Q: How does a small helical binder cover a long, largely oily surface that is interrupted by charged side chains? The target is an HTH arsR-type domain-containing protein, possibly just one domain of it.

Target sequence: MIFAALGDETRLRLVAILCGGGALSISQLTLGTAISRQAVTKHLRVLAQAGLVRDAKLGRERLWAFEPARLVEARRSLEVISQQWDHALGQLQAFVES

Starting minibinder, 69 residues: SKMRKLLRKMQRKNRALKYYKNKIFDILDNGASAKELTEAREMYVKINSELSEDLVEMLKLIAEYLKSQ

In silico complex, binder last:
């Protein structure tokens, strides 16, 4: 999910803009890209579905912000998986060598 | 033996899995291209799936060995 959402150059650019700029409107994000406002909205929804961005209404404006917790969780999950494989292969090695 | 050969294959795949895990996070940290991220992710998923299949095969070999004792 997260990595598929980041498999697009425009979506990577949008995330980079939000990381550097904080909470931004669609108008502000569109100025930083070469695509239409409608296309930016579609990409933001894909990113939101993956949990990489979130929106909030501030007065009359809808602002979008980067949500770093999902990347931290993804990294932790991959590290847990790596530890599980190390453990399993260690037990298999002990069995095979006994 | 068959189990030892399979274990060595699994160990090589585990090293490759770690390589692609680390590559994914290097790409995310350094802002590399979406193509590089997609390729690294696809390799990671492929290798992890192969390791899972290898584990099932290893467990079958162990069960057969224990039955033959």
């Amino acid at each position: 999910m997260i990595f598929a959402a980041l498999g697009d150059e425009t979506r990577l650019r949008l995330v980079a803009i939000l990381c550097g700029g904080g909470a931004l409107s669609i108008s502000q994000l569109t100025l930083g890209t070469a695509i239409s406002r409608q296309a930016v909205t579609k990409h933001l929804r894909v990113l939101a579905q993956a949990g990489l961005v979130r929106d909030a209404k501030l007065g009359r404006e809808r602002l979008w912000a980067f949500e770093p917790a999902r990347l931290v969780e993804a990294r932790r999950s991959l590290e847990v998986i790596s530890q599980q494989w190390d453990h399993a292969l260690g037990q298999l090695q002990a069995f095979v060598e006994s | 033996s068959k189990m030892r050969k399979l274990l060595r294959k699994m160990q090589r795949k585990n090293r490759a899995l770690k390589y692609y895990k680390n590559k994914i996070f290097d790409i995310l940290d350094n802002g590399a291209s979406a193509k590089e991220l997609t390729e690294a992710r696809e390799m990671y998923v492929k290798i992890n799936s192969e390791l899972s299949e290898d584990l099932v095969e290893m467990l079958k070999l162990i069960a057969e060995y224990l039955k033959s004792q």

A: It lays two helices along the site, with nonpolar side chains against the target's leucines and aromatic rings, and polar ones near its acidic groups. All structures and outcomes here are computed, not measured, and may be mistaken.

Q: With that design as the baseline, what about K to R at position 21, where the binder's lysine rests against target L78?

A: Predicted binding is essentially unchanged, so lysine stays. Arginine keeps the L78 contact and adds a hydrogen bond to target S82, which may do little more than replace bonds to water.

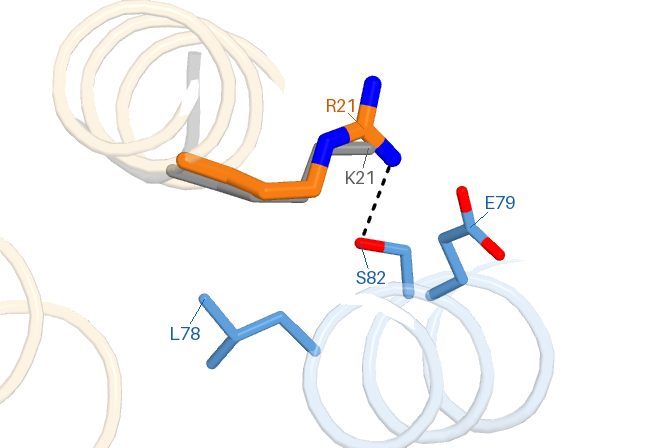
K to R at position 21 near target L78, E79 and S82, with the old side chain gray, the new one orange and target residues blue. Only one of the repeated predictions is pictured each time, with dashes for its possible hydrogen bonds; the text goes by what most predictions agree on, which may be fewer bonds.

Q: Binder A32, in the connecting loop, only grazes target L12. What does A to V at position 32 do?

A: Computed binding holds about level, and the baseline stands. Valine also just grazes L12, so its extra carbons apparently find little to cover.

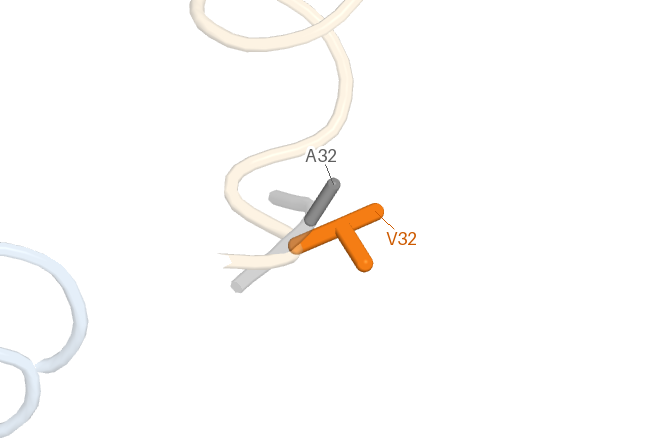
A to V at position 32, with no target residue close enough to be drawn.

Q: And Y to H at position 44, on the second helix, where tyrosine leans on target L78?

A: The modelled interaction gets stronger, and this variant becomes the baseline. Histidine touches both L78 and I81 of the target. Elsewhere, binder I24, L28 and L37 gain contacts with target L78, L71 and F3, respectively. The smaller ring probably lets the helices settle closer to the site.

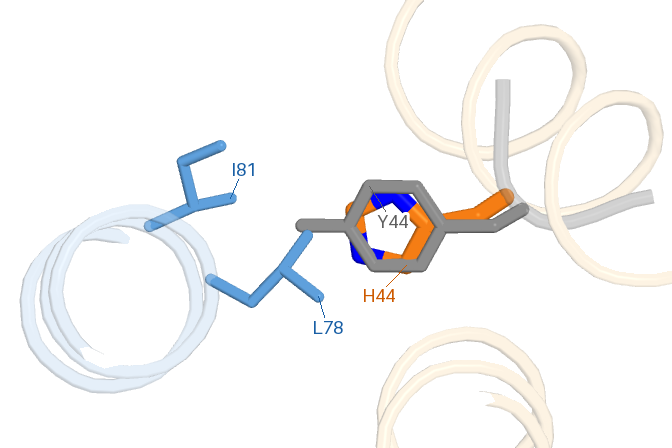
Y to H at position 44, beside target L78 and I81.

Q: On the first helix, binder F25 lies against target R75, L78 and E79. How does F to H at position 25 fare?

A: It roughly ties the baseline in silico and is not kept. Histidine retains R75 and hydrogen-bonds to E79 but loses L78, while binder L28 reaches R75. Those gains may offset the lost nonpolar contact.

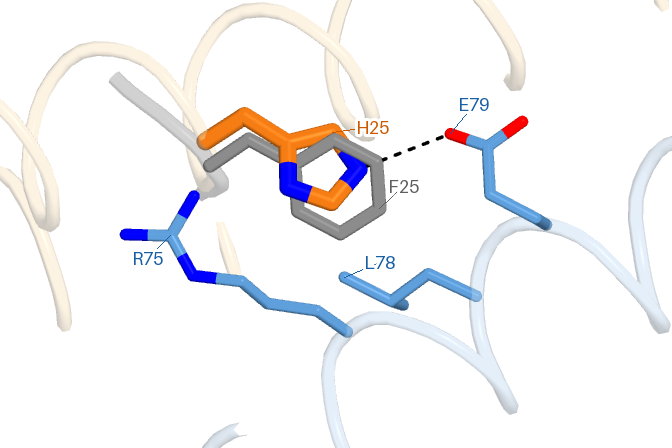
F to H at position 25, with target R75, L78 and E79.

Q: Binder N14 hydrogen-bonds to target D86 and touches target L89. What about N to Q at position 14?

A: Computed binding hardly moves, so asparagine remains. The longer amide keeps both interactions, which likely explains the tie, although binder L7 slips away from target L92.

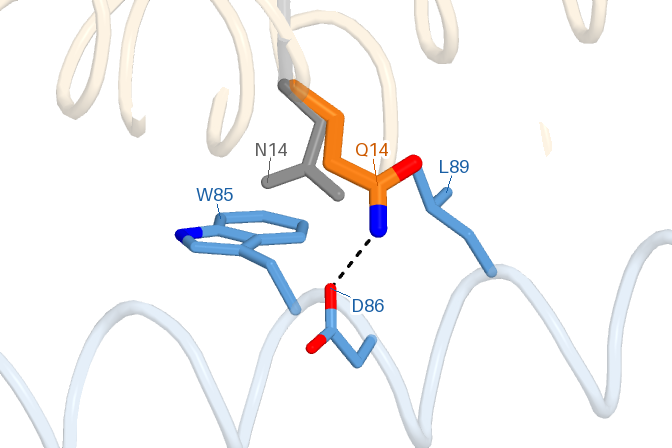
N to Q at position 14, near target W85, D86 and L89.

Q: Back at the loop alanine that skims target L12, what does A to G at position 32 do?

A: Predicted binding is improved, and G32 joins H44 in the baseline. Contact with L12 stays marginal and does not explain the gain. Glycine may allow a backbone turn that both alanine and valine adopt less easily.

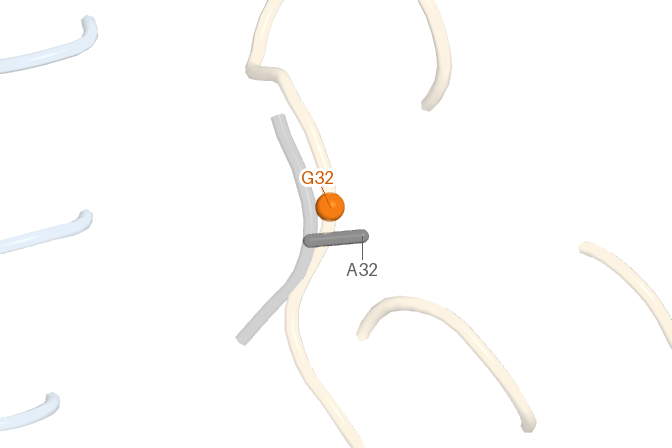
A to G at position 32, with no target residue near enough to show.

Q: Binder D29 forms a salt bridge with target R75. What follows from D to Q at position 29?

A: The modelled interaction is about as strong as before, and aspartate stays. Neutral glutamine only brushes R75, suggesting that the salt bridge contributes little overall.

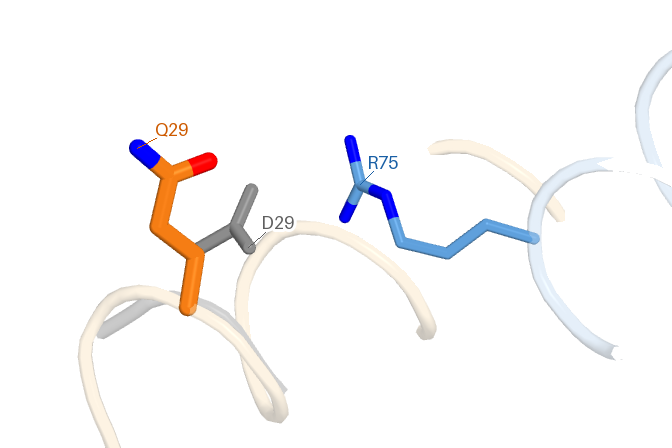
D to Q at position 29, beside target R75.

Q: What about H to Y at position 44, restoring tyrosine where histidine meets target L78 and I81?

A: This variant underperforms in silico by a wide margin, so histidine is retained. Tyrosine keeps L78 but loses I81. Binder I24 leaves target L78, and binder L28 shifts from target L71 to F3. The larger ring seems to disturb how its neighbors fit.

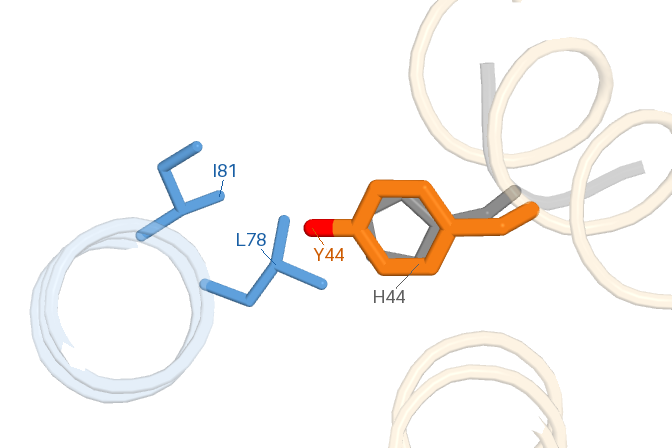
H to Y at position 44, with target L78 and I81.

Q: One helical turn away, binder R41 lies against target F3. How does R to A at position 41 compare?

A: Computed binding goes down sharply, and arginine stays. Alanine still touches F3, and binder L28 now does too, so the contact partners alone do not account for the drop. Arginine's long side chain may cover the aromatic patch much more fully than a methyl group can.

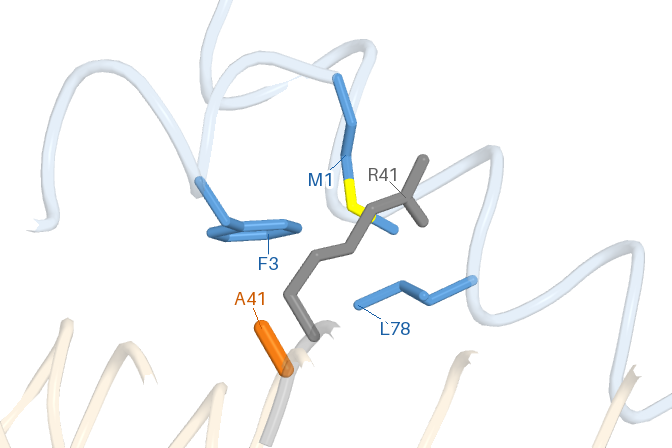
R to A at position 41, near target M1, F3 and L78.

Q: Binder L28 sits against target L71. What happens with L to F at position 28?

A: Predicted binding is about the same, leaving leucine in place. Phenylalanine keeps L71 and also reaches target F3 and A74, but leucine perhaps already supplies most of the useful nonpolar burial.

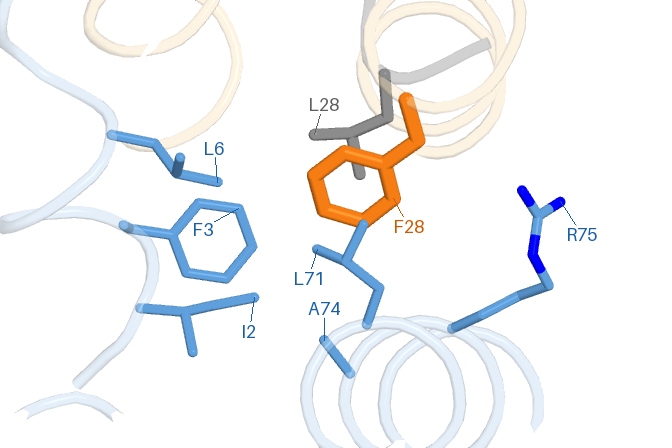
L to F at position 28, among target residues including F3, L71 and A74.

Q: And S to T at position 33, where the loop serine makes glancing contact with target E9 and L12?

A: It outperforms the baseline in silico, so T33 is carried forward. Threonine touches those residues just as lightly, leaving the cause unclear. Its branched side chain might steady the entrance to the second helix.

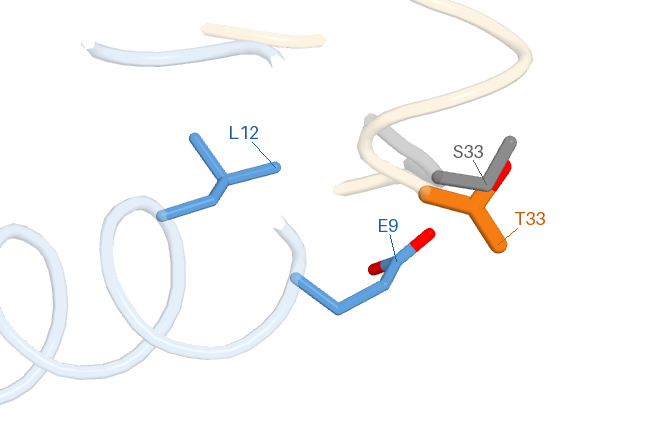
S to T at position 33, near target E9 and L12.

Q: Binder A34 nestles against target G7, D8 and E9, and its backbone hydrogen-bonds to E9. What about A to S at position 34?

A: The modelled interaction gets weaker, and alanine is kept. Serine preserves those contacts and adds hydrogen bonds to the backbone and side chain of E9, but binder K35 loses its backbone bond to E9. That loss, plus the cost of stripping water from a hydroxyl, may outweigh the additions.

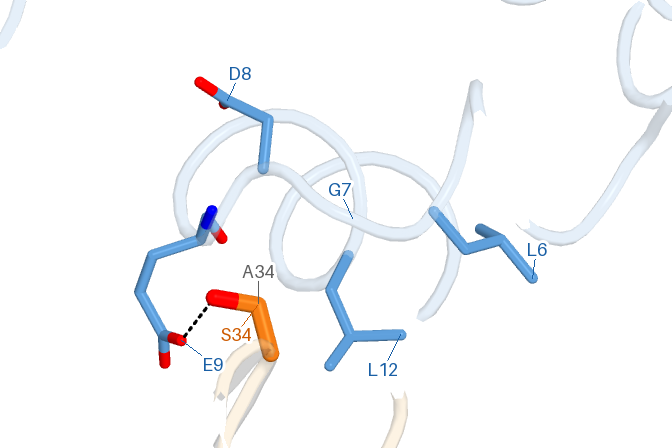
A to S at position 34, with target L6, G7, D8, E9 and L12.

Q: With T33 now in the binder, what does R to A at position 41 do where arginine meets target F3?

A: Predicted binding is again greatly reduced, and the baseline stands. Alanine still reaches F3, but binder L28 loses target L71 and binder K35 loses its bond to target E9. These side effects differ between the two alanine variants, so losing arginine's own bulk or charge is the likelier shared cause.

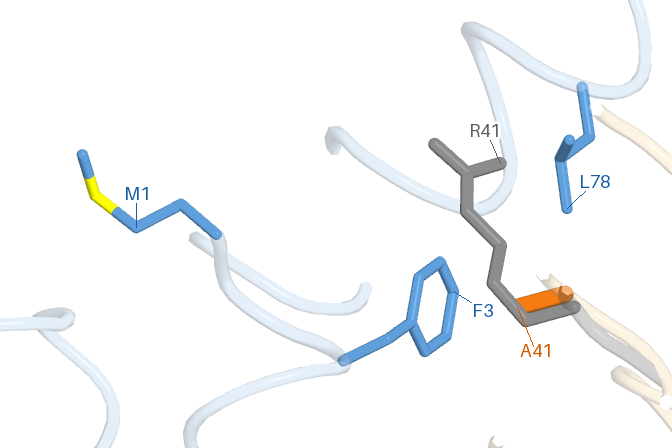
R to A at position 41 in the T33 background, near target M1, F3 and L78.

Q: What about N to Y at position 14, replacing the amide that bonds to target D86 and touches L89?

A: There is no clear change in computed binding, so asparagine stays. Tyrosine spreads over target S82, W85, D86 and L89, hydrogen-bonding to D86 and the S82 backbone. Binder K18 loses its salt bridge with D86, possibly cancelling the benefit.

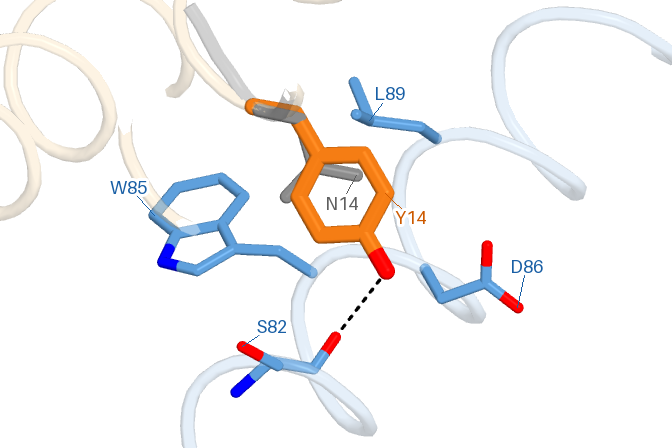
N to Y at position 14, with target S82, W85, D86 and L89.

Q: Binder S52 scarcely reaches target W85. How does S to R at position 52 fare?

A: The variant roughly matches the baseline in silico and is set aside. Arginine rests on W85, and binder K21 gains contact with target S82. Restraining such a flexible side chain may cost about what the added contact provides.

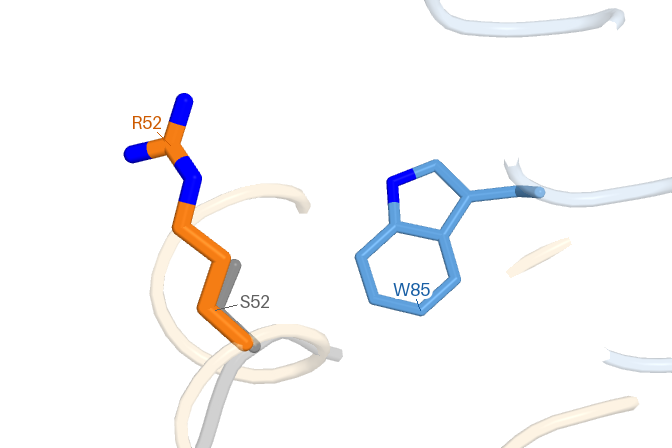
S to R at position 52, beside target W85.

Q: And M to I at position 3, where the binder's methionine touches target F95?

A: Predicted binding is effectively unchanged, and methionine remains. Isoleucine leaves F95 and only skims target V96. The loss may matter little because binder I62, Y65 and L66 also cover F95.

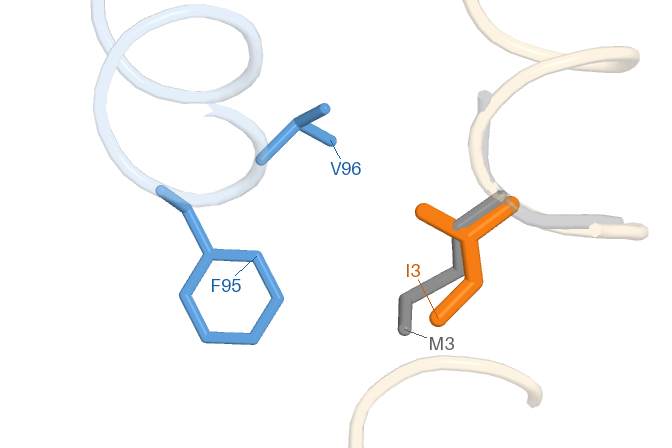
M to I at position 3, near target F95 and V96.

Q: Which design is best overall?

A: The one with three mutations: Y to H at position 44, A to G at position 32 and S to T at position 33. It far outperforms the starting design in silico, and its interface is predicted with confidence.

Its sequence: SKMRKLLRKMQRKNRALKYYKNKIFDILDNGGTAKELTEAREMHVKINSELSEDLVEMLKLIAEYLKSQ

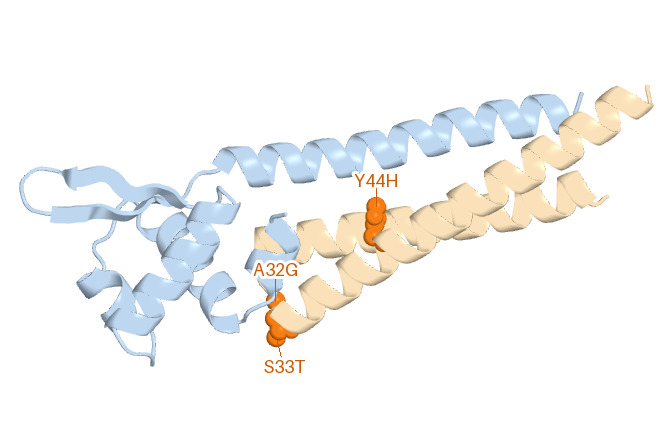
The whole final complex, with the target pale blue, the binder pale orange and the side chains that differ from the start as orange spheres.

Q: So what does this target want from a binder?

A: The predictions favor a long nonpolar face. Binder I24, F25, L28 and L37 cover the patch formed by target F3, L6, L71 and L78. Binder L17, L51 and L55 meet target W85, while binder L7, M10, M58, I62, Y65 and L66 cover the target's stretch from L89 to V96. Alongside, binder Q11, N14 and N48 hydrogen-bond to target Q93, D86 and W85, and the backbone of binder A34 and K35 bonds to target E9. Many of these positions are never varied, so their individual importance is uncertain.

The clearest predicted preferences lie in the binder's loop and the helix after it: glycine at 32, threonine over serine at 33, small nonpolar alanine at 34, long arginine at 41 and compact histidine at 44. The predictions argue against the larger tyrosine at 44, trimming 41 to alanine, or adding a hydroxyl at 34. Extra contacts at 14, 21, 28 and 52 bring no clear computed gain, so the predictions appear to favor a well-seated helix pair over simply adding bulk or hydrogen bonds.